User: The target is a STAS-like domain-containing protein from Vibrionaceae, and the binder is a nanobody.

Target sequence: MSKEIKLSSHMKFAHARYRKDGGDNSAEAFREDVLLPALKKNSTVTLDMTSDFGFPMSFSEELFGGIIRRGDLSAEELLTQLNVVSDDPFESDLIIRLIKRAKS

Starting nanobody: QVQLVESGGGLVQSGDSLRLSCTASGRTSDIELMGWYRQAPGKRRELVADILRDGDPFYADSVKGRFTISRDNTKDTVYLQMNSLKPEDTAVYYCNAELDTESGFYWGKGTQVTVSS

Predicted complex (target, then binder):
Amino acid sequence: MSKEIKLSSHMKFAHARYRKDGGDNSAEAFREDVLLPALKKNSTVTLDMTSDFGFPMSFSEELFGGIIRRGDLSAEELLTQLNVVSDDPFESDLIIRLIKRAKS
Amino acid sequence: QVQLVESGGGLVQSGDSLRLSCTASGRTSDIELMGWYRQAPGKRRELVADILRDGDPFYADSVKGRFTISRDNTKDTVYLQMNSLKPEDTAVYYCNAELDTESGFYWGKGTQVTVSS
């Protein structure tokens, strides 16, 4: 099964690592409520990270590094299941590194 | 805006060491990630190493064990210690930074490192 998700459809703008600081616009909220459930139900997930507002470094690190820190998926498993779409190849490469550098 | 100025490049022989420095100015309090990329002639710009504000480093496989990245947040400066240099390390080395508060990368103008055999 595969699933396509547009990240910017789930928030008004990207703000903060944690739900306590950014509510529904936070990396934590999207990770927990949308991305992880989709990864659990599907063999592949395509995450479209294009937007009018962009995603700050801290948001992206919490979104992707946070998955690894939870311990539910290894970096290798996540990199196999997740396909990130971005207009900037440096952002795509950065996201791969954020996944690889995170520790559980 | 953030401005990045590199220094420390040069011509050295195989086996030598060099230390690169990159100092940021402007909106430096928001810099979360600093790092180094390099571009050899005819190749794409590729990551060498980067480092988060908390000091967590990441290295490309080709430089692990030979290069060390470090960061002084009080001076807004990132360093790359390059040991055991090889001719294949020859490239223009670019400093980069990314802010917590916005997406996108800031780049320095680059510094040439040339390693002769």

How does the starting design sit?

Model: It lies across helical surfaces of the target and an adjoining loop. All the structures and outcomes here come from modelling, so they are plausible but untested. Residues are numbered sequentially along each chain, without an antibody scheme.

The binder's E32 and L33 in CDR1, with E98 in CDR3, gather around target M57. In CDR2, D50 forms salt bridges with target R97 and R101, while D56 pairs with R101 and hydrogen-bonds to it through backbone. Binder L52 rests against R101 too, and F58 lies along target R97, K100 and R101.

Framework residues Y37, R45 and W107 surround target F90, with Y37 also hydrogen-bonding to R97 and L47 leaning on that arginine. In CDR3, F105 covers target F90 and L94, and S103 meets the target's loop at G54 and F55.

User: What does the first step, P57E in the binder's CDR2, do?

Model: It is predicted to be harmless. Proline only grazes target R101, and so does glutamate. An acid near an arginine could form a salt bridge, but none appears, and the starting design remains the best design so far.

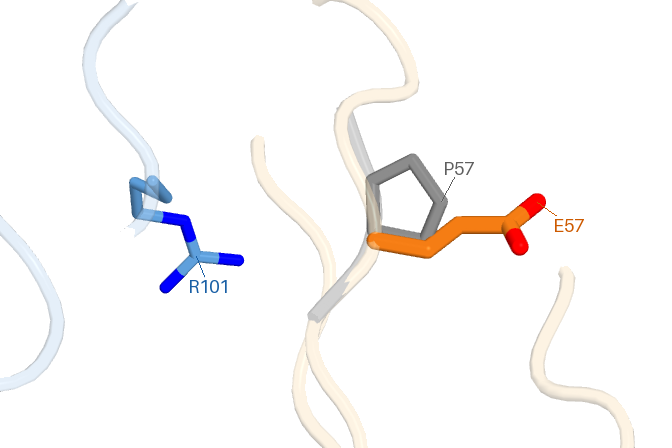
P57E beside target R101, with the old side chain in gray, the new one in orange and target residues in blue. Here and below, any dashes link polar atoms that lie close in one sampled model; only those that persist from model to model count as bonds in the text.

User: And E102V, in CDR3?

Model: The prediction is neither a gain nor a loss. Glutamate brushes target P56 and M57, while valine brushes only P56. The charge seems to contribute little at this edge of the interface, and the edit is not kept.

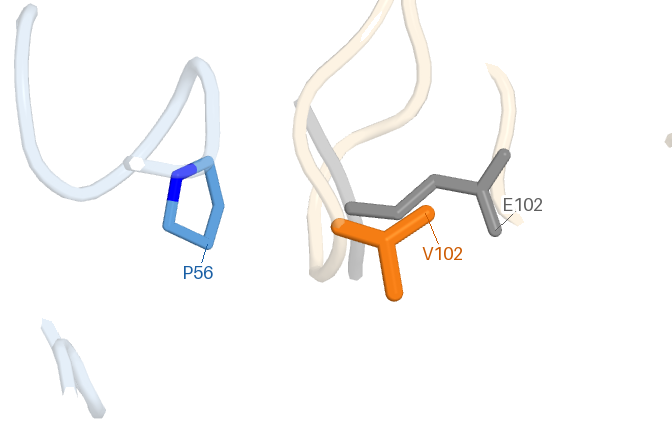
E102V shown with target P56.

User: What about E102I at the same position?

Model: That too is predicted to be harmless, and is left behind. Isoleucine is a little larger than valine, yet still only skims target P56. Extra hydrophobic surface apparently finds little to bury here.

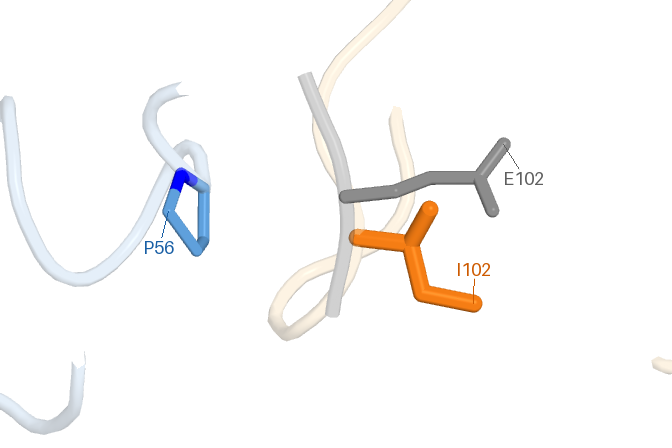
E102I next to target P56.

User: How does the neighbouring edit, T101Y, fare?

Model: It is a predicted loss. Threonine makes only glancing contact with target P56, and with tyrosine the complex can no longer be placed reliably. The ring may be too bulky for this part of CDR3, though no new contacts are available to confirm that.

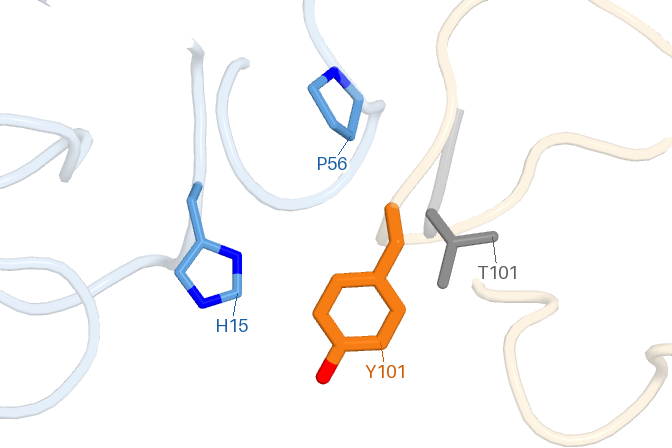
T101Y with target H15 and P56.

User: What happens with D50W in CDR2?

Model: It is predicted to be very harmful. Aspartate pairs with target R97 and R101, whereas the tryptophan variant has no dependable binding arrangement. The likely cause is that a large, uncharged ring replaces the acid balancing those arginines.

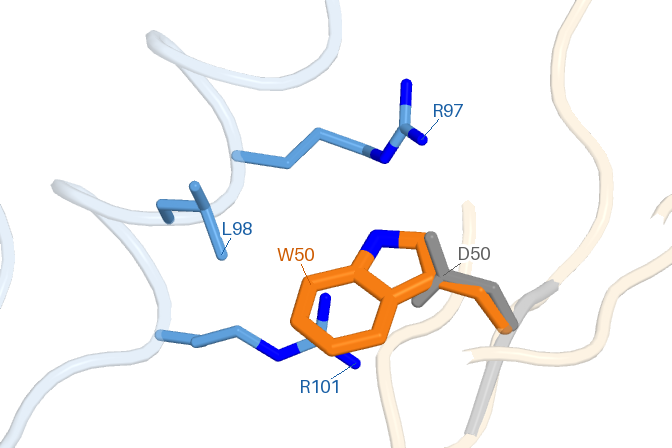
D50W laid onto the earlier design's pose, near target R97, L98 and R101.

User: And D50Y?

Model: Another large predicted loss, again with an uncertain placement. Tyrosine's hydroxyl can form hydrogen bonds, but it presumably cannot replace aspartate's negative charge between target R97 and R101.

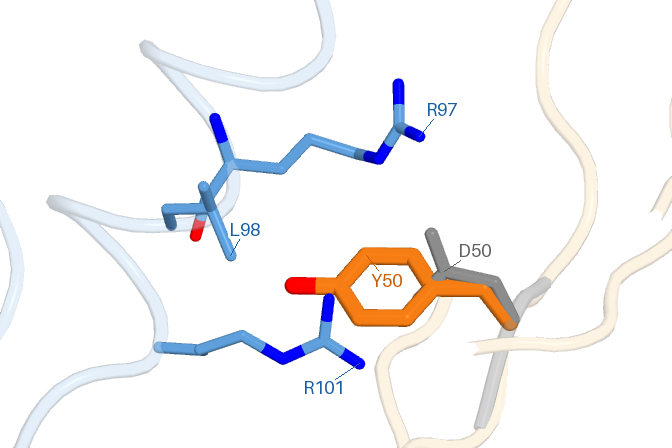
D50Y overlaid on the earlier design's pose, with target R97, L98 and R101.

User: Back in CDR3, what does F105L do?

Model: The edit is predicted to be strongly harmful. Phenylalanine lies against target F90 and L94, and with leucine no convincing complex emerges. Leucine is hydrophobic too, so that property alone is evidently insufficient in this design. Its branched shape may fit poorly.

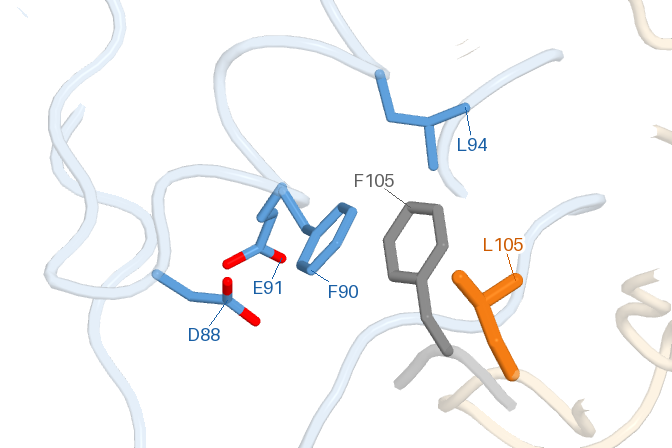
F105L among target D88, F90, E91 and L94.

User: What about L33A in CDR1?

Model: This one is predicted to be harmful. Leucine nestles against target M57, while the alanine variant's position on the target is unclear. A methyl group probably falls short of the methionine. The starting design is still the best design so far.

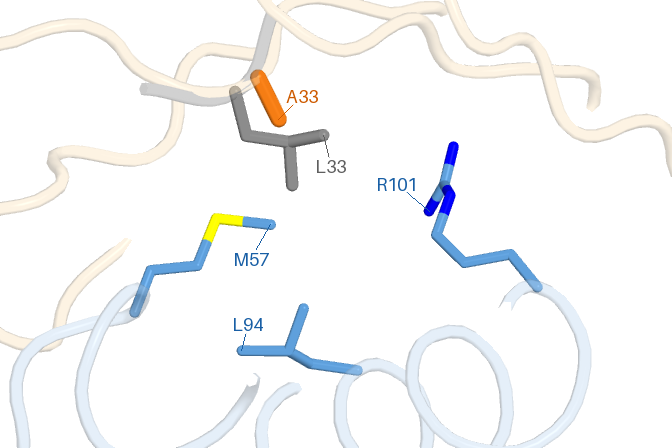
L33A with target M57, L94 and R101.

User: How does D100Y in CDR3 turn out?

Model: It is a predicted gain. Aspartate only skirts target P56, M57 and S58. Tyrosine hydrogen-bonds to target R17 and settles against S58, where hydrogen bonds form as well, including a backbone-to-backbone link. Elsewhere, binder D50 adds a backbone hydrogen bond with target R101.

A long aromatic side chain with a polar tip seems well suited to reaching R17 while holding CDR3 against the target. The D100Y variant becomes the best design so far.

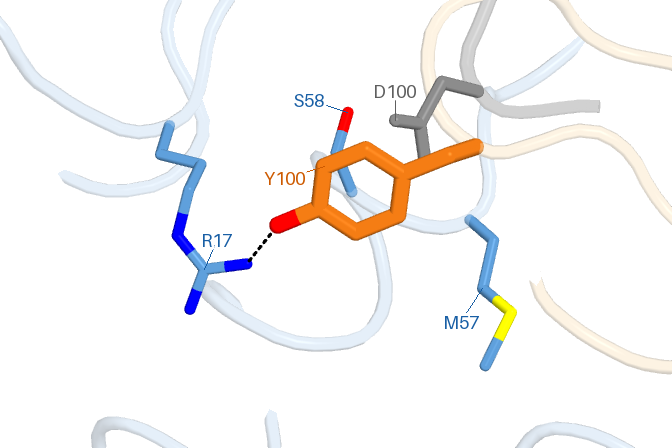
D100Y alongside target R17, M57 and S58.

User: On that design, what does D50Q do?

Model: It brings a large predicted loss. Aspartate has its salt bridges to target R97 and R101 and the backbone hydrogen bond, but with glutamine the model cannot settle on a complex. Since glutamine is polar and far smaller than the rings tried here, this points to charge, and perhaps short reach, as what matters.

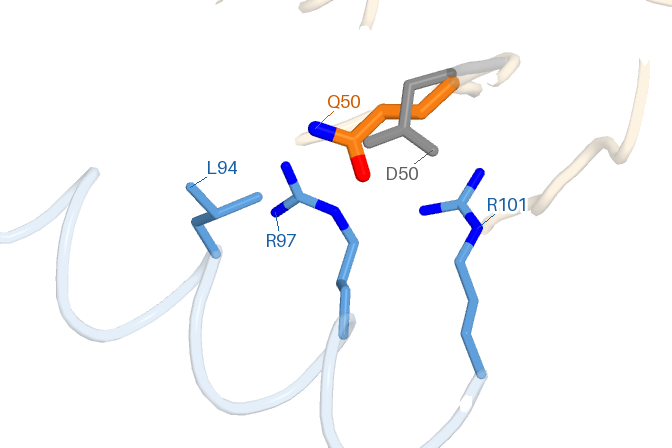
D50Q placed on the earlier design's pose, beside target L94, R97 and R101.

User: What about E32P/S103R, in CDR1 and CDR3?

Model: Together they are predicted to be very harmful. Binder E32 lies against target M57 and S103 against target G54, and the edited design has no trustworthy placement. Proline could distort CDR1, or arginine could crowd the target's loop, but this step cannot separate the two.

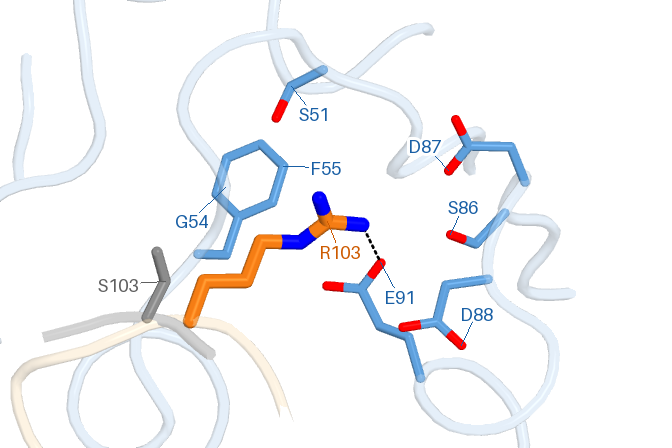
S103R with nearby target residues, including G54, F55, D88 and E91.

User: And D50E/E98D, in CDR2 and CDR3?

Model: The predicted loss is large. Both edits keep the negative charge, but one lengthens the acid facing target R97 and R101, and the other shortens the residue lying on target M57. The resulting pose is unreliable. Geometry seems to matter along with charge, although either edit could be responsible.

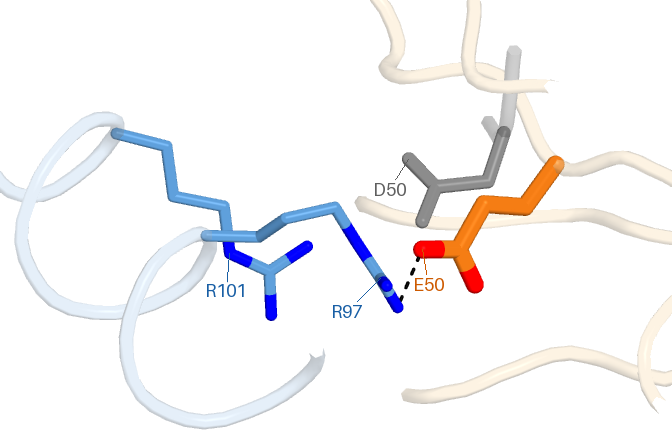
D50E facing target R97 and R101.

User: How does I51M/T101S do, in the same two loops?

Model: The pair is predicted to be strongly harmful. Binder position 51 only grazes target R101 before and after, and position 101 stays in light contact with target P56 and S58. Binder D50 loses its backbone hydrogen bond with target R101, but the contacts hardly explain so large a drop or show which edit causes it.

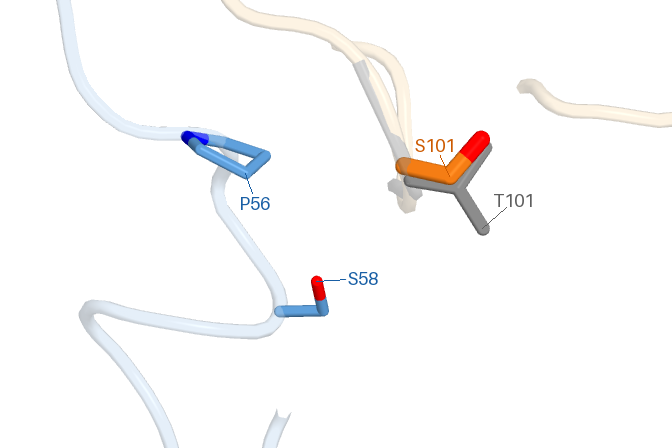
T101S near target P56 and S58.

User: What comes of D56S/F105Q?

Model: A large predicted loss. In CDR2, serine gives up aspartate's salt bridge and backbone hydrogen bond with target R101, leaving a faint contact. In CDR3, phenylalanine touches target F90, E91 and L94 in the best design so far, while glutamine keeps only F90.

A salt bridge present in that design between binder R44 and target D93 also disappears, as does binder E98's contact with target M57. Losing the acid is a plausible cause, but the edits are not isolated.

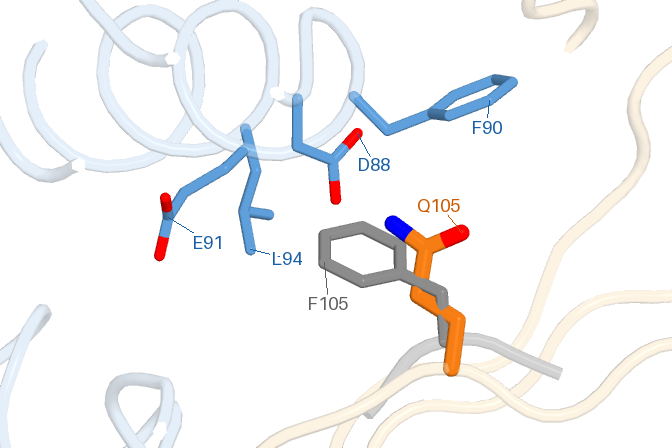
F105Q with target D88, F90, E91 and L94.

User: What does D56Y do alone?

Model: It is predicted to be very harmful. With tyrosine in place of the aspartate that holds target R101, the binder finds no well-defined seat. As at position 50, the arginine appears to favor an acidic partner, though the ring's bulk may contribute.

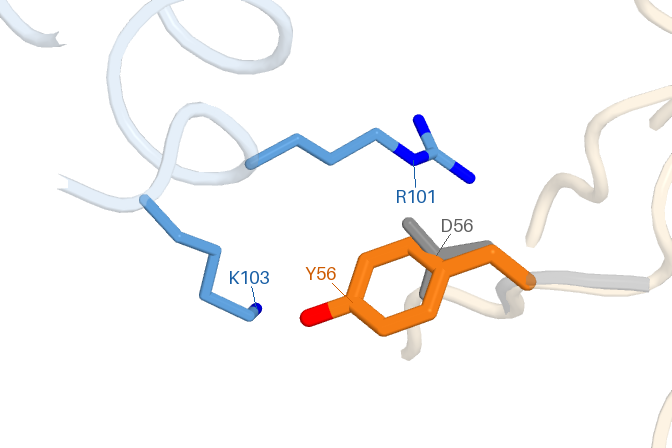
D56Y superposed on the earlier design's pose, near target R101 and K103.

User: And F105N alone?

Model: This edit is predicted to be helpful. Asparagine gives up phenylalanine's contacts with target F90, E91 and L94 and makes no lasting ones of its own. Binder S103 gains a hydrogen bond to the backbone of target F55, while binder R44 loses its salt bridge to target D93 and binder F58 leaves target R101.

Those changes do not clearly explain the gain. A small polar residue may let CDR3 settle differently, and the leucine result came without Y100, so the two are not directly comparable. The best design so far now carries D100Y/F105N.

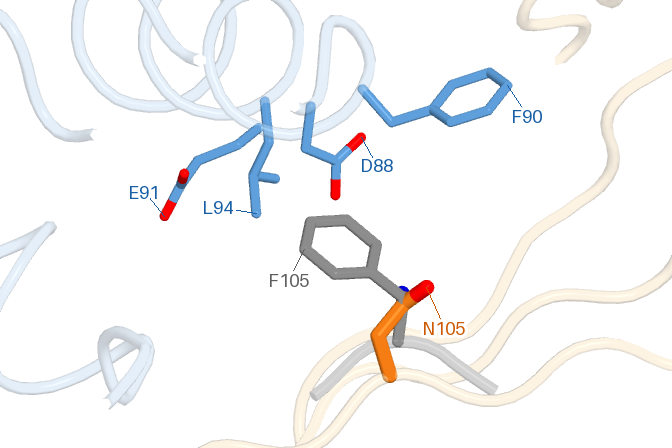
F105N beside target D88, F90, E91 and L94.

User: From there, what does T101L/N105K do?

Model: The combination is a predicted gain. Lysine forms a salt bridge with target E91, where asparagine has no stable partner. Leucine, like threonine, only brushes target P56 and S58. Binder L99 gains a backbone-to-backbone hydrogen bond with target M57, and binder S103 now rests on target P56. In exchange, S103 loses its bond to the F55 backbone and binder E98 loses a contact with target L94.

The new charge pair is an appealing explanation, but neither edit can take the credit alone. Both are carried into the best design so far.

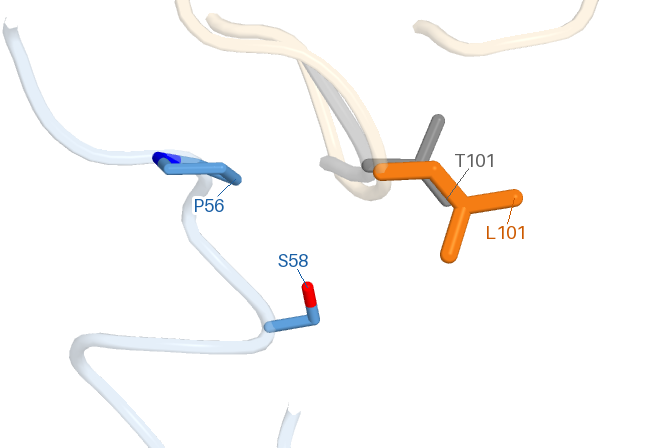
T101L next to target P56 and S58.

User: What about L33H in CDR1?

Model: It is predicted to be strongly harmful. Histidine still lies against target M57, binder D50 adds close contact with target R97, and binder K105 gains a salt bridge to target D88. However, the backbone hydrogen bond between binder L99 and target M57 is lost. Taken with the alanine result, this suggests that M57 favors a fairly large nonpolar neighbour, and that added contacts need not improve a design.

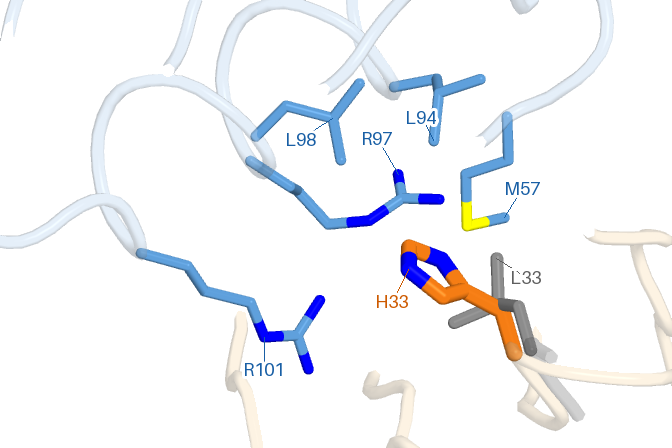
L33H with target M57, L94, R97, L98 and R101.

User: Which design comes out best overall?

Model: The one carrying D100Y/T101L/F105K relative to the start. It is a large predicted gain over the starting design, and its interface is modelled with confidence.

Final nanobody: QVQLVESGGGLVQSGDSLRLSCTASGRTSDIELMGWYRQAPGKRRELVADILRDGDPFYADSVKGRFTISRDNTKDTVYLQMNSLKPEDTAVYYCNAELYLESGKYWGKGTQVTVSS

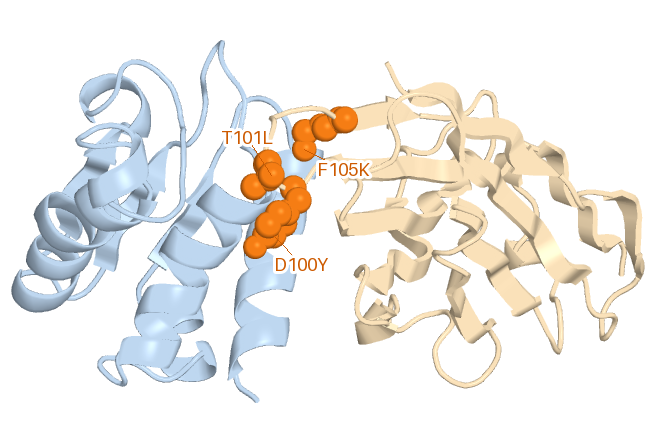
The whole final complex, with the target in pale blue, the binder in pale orange and side chains that differ from the start as orange spheres.

User: So what does this target want from a binder?

Model: The predictions favor aspartates at binder positions 50 and 56, facing target R97 and R101. Around target M57 they favor leucine at 33, flanked by E32 and E98. They also favor tyrosine at 100, which reaches target R17 while the CDR3 backbone hydrogen-bonds to target M57 and S58.

Binder Y37, R45 and W107 enclose target F90 in the final design, and L47, L52 and F58 line the helix bearing R97 and R101, though none of these is tested by an edit. Serine at 103 fits along the target's loop from F53 to P56. At 105, asparagine is favored over phenylalanine once Y100 is present, and lysine paired with target E91 does better still in combination with L101. Binder positions 57 and 102 tolerate the edits tried, without benefit.

The predictions argue against removing either key acid, putting alanine or histidine at 33, or placing tyrosine at 101. Leucine at 105 is also disfavored, at least in the starting design. Even conservative pairs such as D50E/E98D and I51M/T101S are large predicted losses, so the favored binder matches this surface in side-chain length and shape as well as charge.